# Notebook: a nanobody against a bacterial lysozyme inhibitor

## The starting design

The target was the membrane-bound lysozyme inhibitor of c-type lysozyme from Roseobacteraceae, a member of a protein family that helps bacteria withstand lysozyme.

Target sequence: MNTLAFKSTLLAAALTCGASVAAAGTLRCLAQEQCRGDAEAMCAPSSLEIEVRKQNGYNRLWIDKQGPYSADYSLEGSDKRWRVEAFGGQHRLDLKADGQFVYLGNRGKRYSGQCEGQV

The binder was a nanobody, a single antibody domain that usually grips its target through three loops, CDR1 to CDR3. Residues are numbered sequentially along each chain.

Starting binder sequence: EVQLLESGGGLVQPGGSLRLSCAASGRTSSIYAMGWFRQAPGKGREFVATIYRIFGTTYYGDSVKGRFTISRDNSKNTAYLQMNSLRAEDTAVYYCAANTRFGLDSTDEEDYDYWGQGTQVTVSS

The two are predicted to dock like this:
Amino acid sequence: MNTLAFKSTLLAAALTCGASVAAAGTLRCLAQEQCRGDAEAMCAPSSLEIEVRKQNGYNRLWIDKQGPYSADYSLEGSDKRWRVEAFGGQHRLDLKADGQFVYLGNRGKRYSGQCEGQV
Amino acid sequence: EVQLLESGGGLVQPGGSLRLSCAASGRTSSIYAMGWFRQAPGKGREFVATIYRIFGTTYYGDSVKGRFTISRDNSKNTAYLQMNSLRAEDTAVYYCAANTRFGLDSTDEEDYDYWGQGTQVTVSS
């Protein structure tokens, strides 16, 4: 009878958690809208999908099932940001704390919608 | 401001099947995931299954993998738990739960804001 030894199984639990975490950790986002232009943007419905995974410590994105693209991650206050290294560095995924996202793509095109999951 | 109503519980023999339903009403557009937890007499709540709203991604507790299937009909704001190959140890009150806060662990009961009243499932030979 040793509850402290079972609390000390944090190492064993960490090994178990490590295995479980390695199998999980996918963020998936679905755009509802895409907009072009500046202040008076013209918007239309969208179905663009974005998937984010962290693989061996590296951030990978799939944009509309194309990829993976390597990305640099940063935290902007409570918002999460992935800057895609390809495309001249002009593409970026911004994720708000409430799960809403904006993806900046080619020629100033912006996609917005909602994410689910975690990474 | 989200209400959850479970149905489908009952008495079934070992090896049998039941299908639970959980209808959500109110501000259902705020729901990120719906899930099921269960509580056997004298025990804490145990995670059973969860399903995310947009892509339908599912997670299962180890004790029910391969026997239970969670699904969702978003047009009816309803989640379903199909329970097959039921065993005596599945006897519990089953609770539907909804998570309206993004980015939290969908298997942790602390991350679910809204709960149904529970429905009894009894597996008895």

The structures were modelled, and every binding effect below is a computed interface score, not a laboratory result.

In the starting model, two binder phenylalanines did much of the packing. F55 in CDR2 lay against target residues R28, C29, L30, E49 and E116. F102 in CDR3 covered the target's L27, L95, D98, G99, C115 and E116. Beside F55, I54 rested on L30, Q114 and E116, and Y52 on E116 and G117. The backbones of R53, I54 and F55 each hydrogen-bonded to E116. From CDR1, the Y32 side chain packed on Q114 and hydrogen-bonded to it and to the backbone of D98.

Each step below tried one or two swaps on the current lead, meaning the best-scoring design so far.

## Step 1: G56H/F102I

Following G56H/F102I, the binder–target complex showed severely impaired predicted binding, so the starting design stayed the current lead. G56, in CDR2, had only grazed the target's E116, while F102 had spread its ring over the patch from L27 to E116. With both swaps in, the model gave no trustworthy placement for either new side chain. Isoleucine is greasy but lacks the flat aromatic face of phenylalanine, which may have mattered; G56H changed too, so the blame can't be assigned.

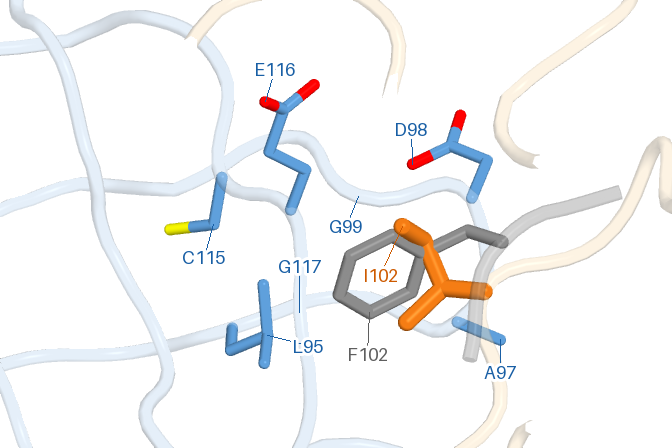
Close-up of F102I, with the old side chain gray, the new one orange, and target residues including L95, D98, G99, C115 and E116 in blue. In every panel, a dashed line is a polar contact in that particular model; the text goes by what most predictions agree on, which may be fewer bonds.

## Step 2: G56R

With G56R in place, the binder was predicted to outbind the current lead, and it became the new one. The contacts don't explain the gain. G56 had brushed E116, but R56 held no lasting contact with the target. Elsewhere, Y32 stopped packing on Q114 and F55 stopped packing on E116. Arginine's positive charge might be favorable near acidic E116 even without a settled contact, but that is only an inference.

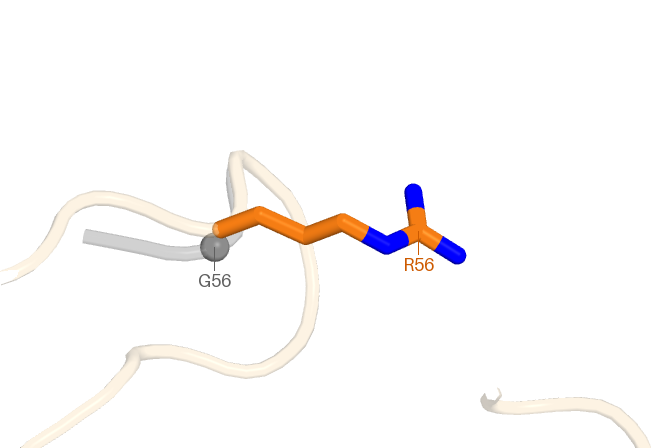
Close-up of G56R; no target residue is close enough to be drawn.

## Step 3: L104V/D111N

Mutation: L104V/D111N | predicted binding call: improved relative to the current lead. The double swap was carried forward. Both residues sit in CDR3. L104 had touched the target's Q118 only lightly, and V104 did the same; neither D111 nor N111 had a stable partner on the target. The modelled pose shifted, and F55 regained its packing on E116. That recovery may have helped, but the contacts at the swapped positions don't account for the gain, and the two swaps weren't separated.

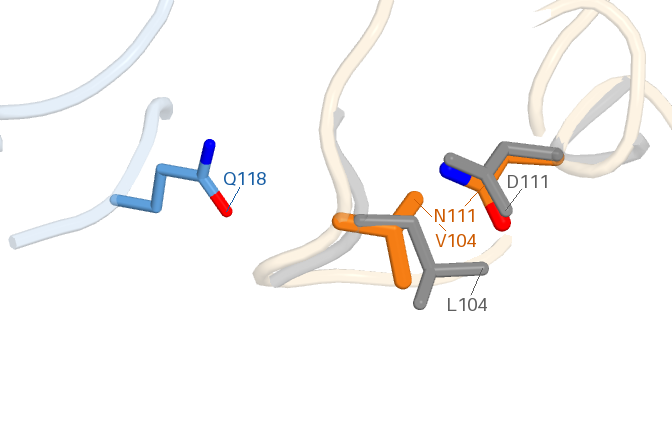
Close-up of L104V/D111N, with the old binder laid onto the new pose and target residue Q118 drawn.

## Step 4: F55D/S106I

For the F55D/S106I variant, predicted affinity for the target fell far below that of the current lead, which was kept. F55 had packed across R28, C29, L30, E49 and E116; S106, in CDR3, had no steady contact to lose. Neither replacement could be placed reliably. Aspartate is small and negatively charged, so it would be expected to lose the greasy packing and to sit poorly near acidic E49 and E116. S106I may have contributed.

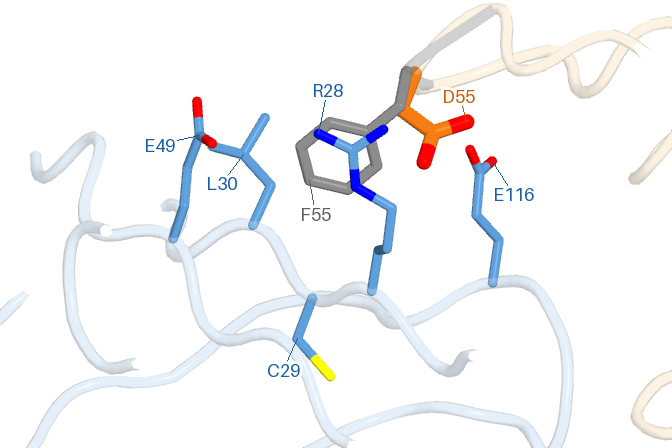
Close-up of F55D, laid onto the earlier design's pose, with target residues R28, C29, L30, E49 and E116.

## Step 5: F55I/S106A

Following F55I/S106A, the complex showed impaired predicted binding, and the current lead stayed. I55 still packed on the target's R28, C29, L30 and E116, and its backbone kept the hydrogen bond to E116, but contact with E49 was gone. Nearby, R53 lost its backbone bond to E116, and I54 came away from L30 and Q114. Position 106 had no steady contact before or after. A smaller side chain without a ring probably filled this site less well, though S106A was not tested apart.

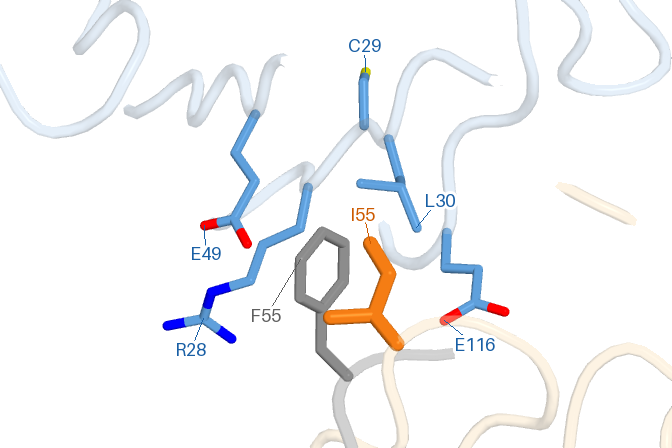
Close-up of F55I, with target residues R28, C29, L30, E49 and E116.

## Step 6: Y32N/S106G

With Y32N/S106G in place, the binder was predicted to underperform the current lead, which was retained. The Y32 side chain had hydrogen-bonded to the backbone of the target's D98; N32 formed no stable contact. Y52 also lost its packing on G117. S106 had been idle at the interface, and so was G106. Asparagine can hydrogen-bond, but it is shorter than tyrosine and has no ring, which may be why it didn't replace the contact. The effect of S106G remains unseparated.

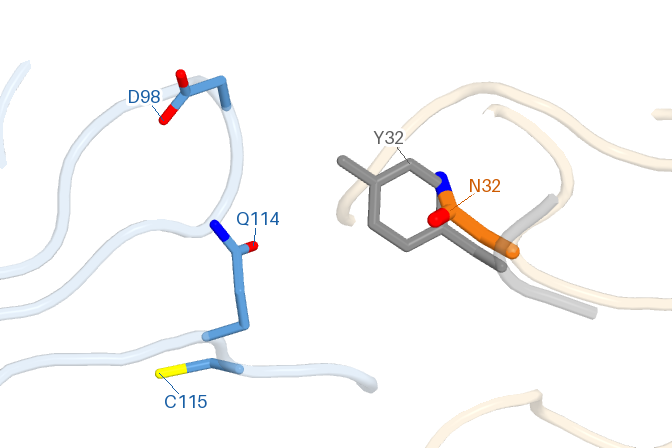
Close-up of Y32N, with target residues D98, Q114 and C115.

## Step 7: F55N

Mutation: F55N | predicted binding call: greatly weakened relative to the current lead. The swap was not carried forward. This was a single change, so the predicted loss belongs to it. F55 had rested on R28, C29, L30, E49 and E116, with its backbone bonded to E116; the model could not settle N55 with any confidence. Asparagine is small and polar, a poor substitute for a large greasy ring, which is the likely reason.

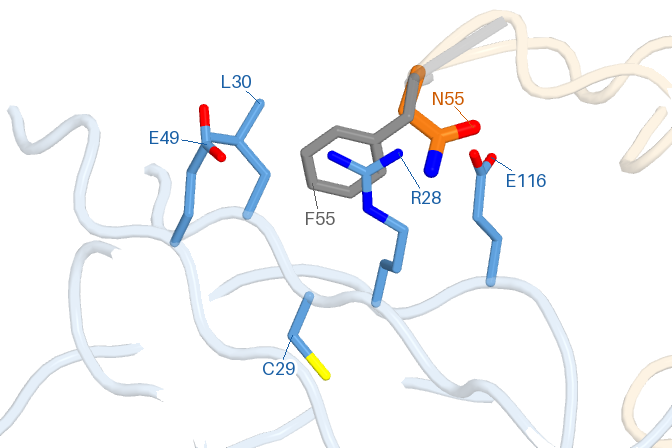
Close-up of F55N, laid onto the earlier design's pose, with target residues R28, C29, L30, E49 and E116.

## Step 8: R53Y/F102H

For the R53Y/F102H variant, predicted affinity dropped far below the current lead, which remained in place. R53 had contributed a backbone hydrogen bond to the target's E116, and F102 its broad packing from L27 to E116. The model offered no dependable position for Y53 or H102. Histidine keeps an aromatic ring, but a smaller and more polar one, so it may suit this partly greasy patch less well. R53Y could equally have played a part.

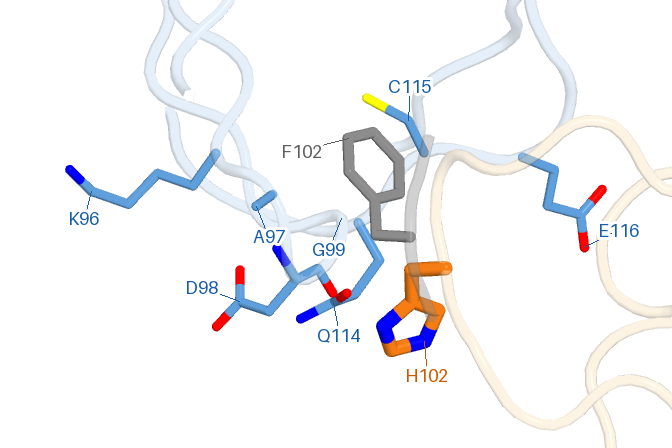
Close-up of F102H, with target residues including K96, D98, G99, Q114, C115 and E116.

## Step 9: T57D/F102L

Following T57D/F102L, the complex showed severely impaired predicted binding, leaving the current lead unchanged. T57, in CDR2, had hydrogen-bonded to the target's R28, and F102 had covered L27, L95, D98, G99, C115 and E116. Neither D57 nor L102 came out in a believable position. Leucine is greasy but not aromatic, so lost ring packing is a plausible cause; the pairing with T57D leaves that unproven.

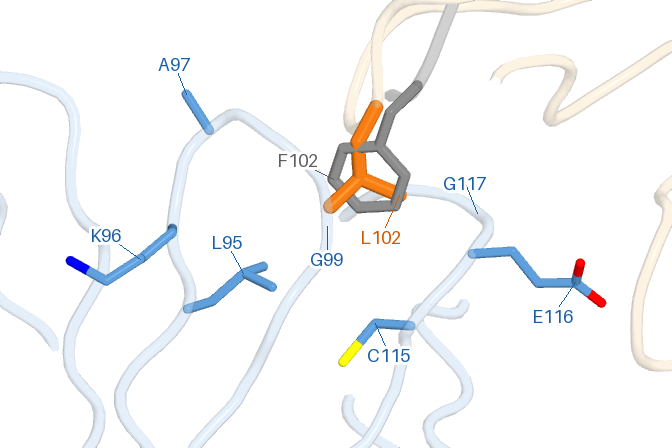
Close-up of F102L, with target residues including L95, K96, G99, C115 and E116.

## Step 10: I54R/F55Q

With I54R/F55Q in place, the binder was predicted to fall far short of the current lead, which stood. I54 had packed on the target's L30, Q114 and E116, and F55 on R28, C29, L30, E49 and E116. Both had also bonded to E116 through their backbones. The modelled positions of R54 and Q55 were too uncertain to read. Two neighboring greasy side chains had become polar or charged together, which probably cost packing around L30, but their shares can't be divided.

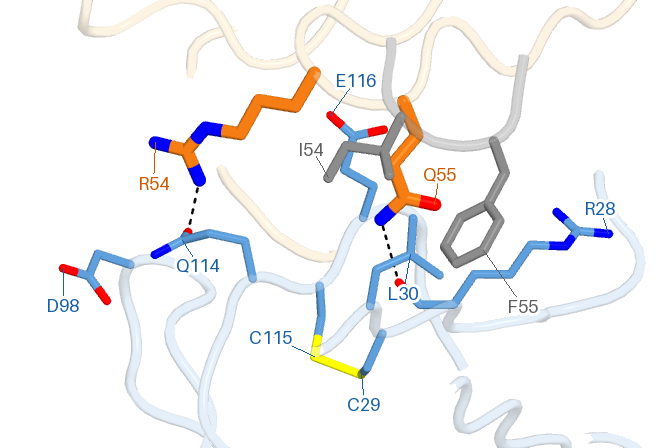
Close-up of I54R/F55Q, with target residues including R28, C29, L30, Q114 and E116.

## Step 11: N99L/S106P

Mutation: N99L/S106P | predicted binding call: improved relative to the current lead. The pair was carried forward. Both positions are in CDR3. N99 had no steady contact with the target, and neither did L99; S106 had none, while P106 just reached Q118. Further away, the Y59 side chain in CDR2 gained a hydrogen bond to the backbone of the target's A23. These small changes don't clearly explain the gain, and neither swap was tested alone. Proline's rigidity might have steadied the loop.

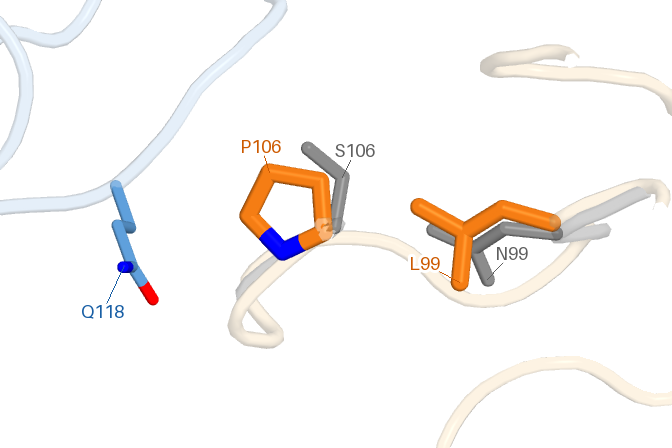
Close-up of N99L/S106P, with the old binder laid onto the new pose and target residue Q118 drawn.

## Step 12: R101V

For the R101V variant, predicted affinity stayed about level with the current lead, and the swap was not adopted. R101, in CDR3, had no steady contact with the target, and V101 had none either. Trading a long, charged side chain for a small greasy one therefore changed little at the modelled interface, which fits the flat result.

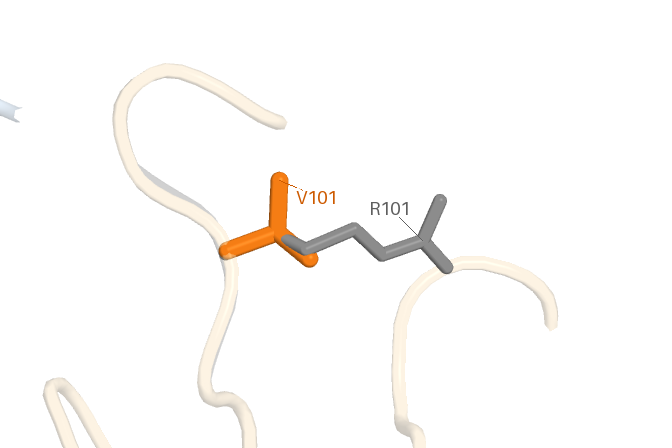
Close-up of R101V, with the old binder laid onto the new pose; no target residue is close enough to be drawn.

## Step 13: Y32N/R101V

Following Y32N/R101V, the complex showed roughly unchanged predicted binding, and the current lead was kept. In this lead, Y32 only skimmed the target's D98, Q114, C115 and E116, without the earlier hydrogen bond to D98. N32 just met E116, and position 101 stayed out of contact. Y59 lost its bond to the backbone of A23, with no clear predicted cost. With so little resting on Y32 here, there was probably little to lose.

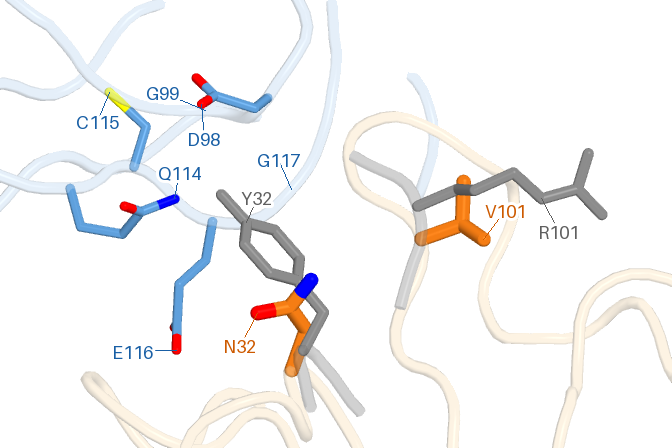
Close-up of Y32N/R101V, with target residues including D98, Q114, C115, E116 and G117.

## Step 14: Y32R/F102I

With Y32R/F102I in place, the binder was predicted to underperform the current lead, which was retained. The R32 side chain gained a hydrogen bond to the backbone of the target's D98, and G103 formed a backbone bond with G117. I102 packed on L27, A97, G99, C115 and E116, but no longer on L95 or D98, and Y59 let go of A23. The new bonds evidently didn't make up the difference; reduced packing at 102 is a likely contributor, though not an isolated one.

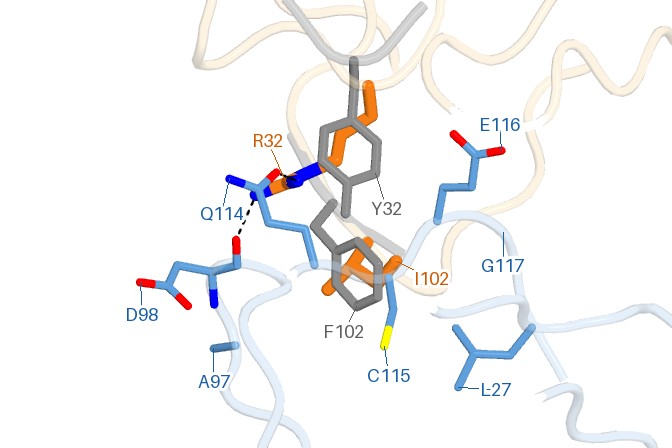
Close-up of Y32R/F102I, with target residues including L27, D98, Q114, C115 and E116.

## Step 15: F55R/D105Q

Mutation: F55R/D105Q | predicted binding call: greatly weakened relative to the current lead. The lead was left as it was. F55 had packed on the target's R28, C29, L30 and E49, with its backbone bonded to E116; D105, in CDR3, had merely brushed Q118. No firm placement emerged for R55 or Q105. Arginine is large enough but charged, so it probably suited the greasy part of this site poorly and could be repelled by R28. D105Q adds some doubt.

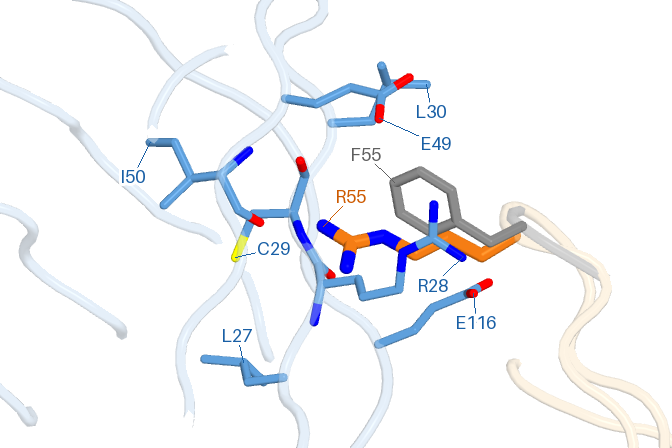
Close-up of F55R, laid onto the earlier design's pose, with target residues including R28, C29, L30, E49 and E116.

## The best design

The best-scoring design was the one reached at step 11, carrying G56R, L104V/D111N and N99L/S106P. It was predicted to bind far better than the start, with moderate confidence in its modelled interface.

Best binder sequence: EVQLLESGGGLVQPGGSLRLSCAASGRTSSIYAMGWFRQAPGKGREFVATIYRIFRTTYYGDSVKGRFTISRDNSKNTAYLQMNSLRAEDTAVYYCAALTRFGVDPTDEENYDYWGQGTQVTVSS

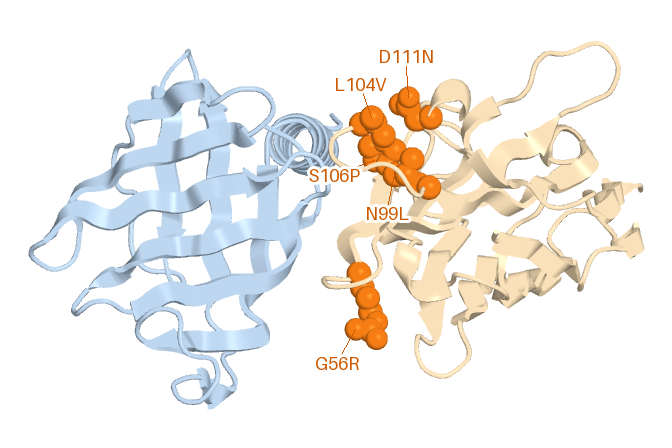
The whole final complex, with the target pale blue, the binder pale orange, and the side chains that differ from the start shown as orange spheres.

## What this target wants from a binder

The predictions favor a large, greasy aromatic at binder position 55, set against the target's R28, C29, L30 and E49. Asparagine alone was predicted to be very costly there. Aspartate, glutamine and arginine fared as badly in pairs, and isoleucine, also paired, lost less.

They also favor keeping phenylalanine at 102, over L27, L95, D98, G99, C115 and E116. Isoleucine, leucine and histidine all accompanied losses, though never alone. Between these anchors, I54 packs on L30, Q114 and E116, and a greasy side chain looks sensible; its only replacement, arginine, was tested alongside F55Q. Y52 adds packing on E116 and G117, and the backbones of 53, 54 and 55 bond to E116, so changes that disturb this stretch of CDR2 look risky.

Position 32 depends on context: losing tyrosine accompanied a loss when it was bonded to D98, but not when it only skimmed the surface. Position 101 tolerated valine.

The clearest predicted gain at the edge came from arginine at 56. The CDR3 pairs L104V/D111N and N99L/S106P also helped, with few direct contacts to show why, so they are best treated as pairs. Overall, the predictions favor protecting the two phenylalanines and seeking improvements around them.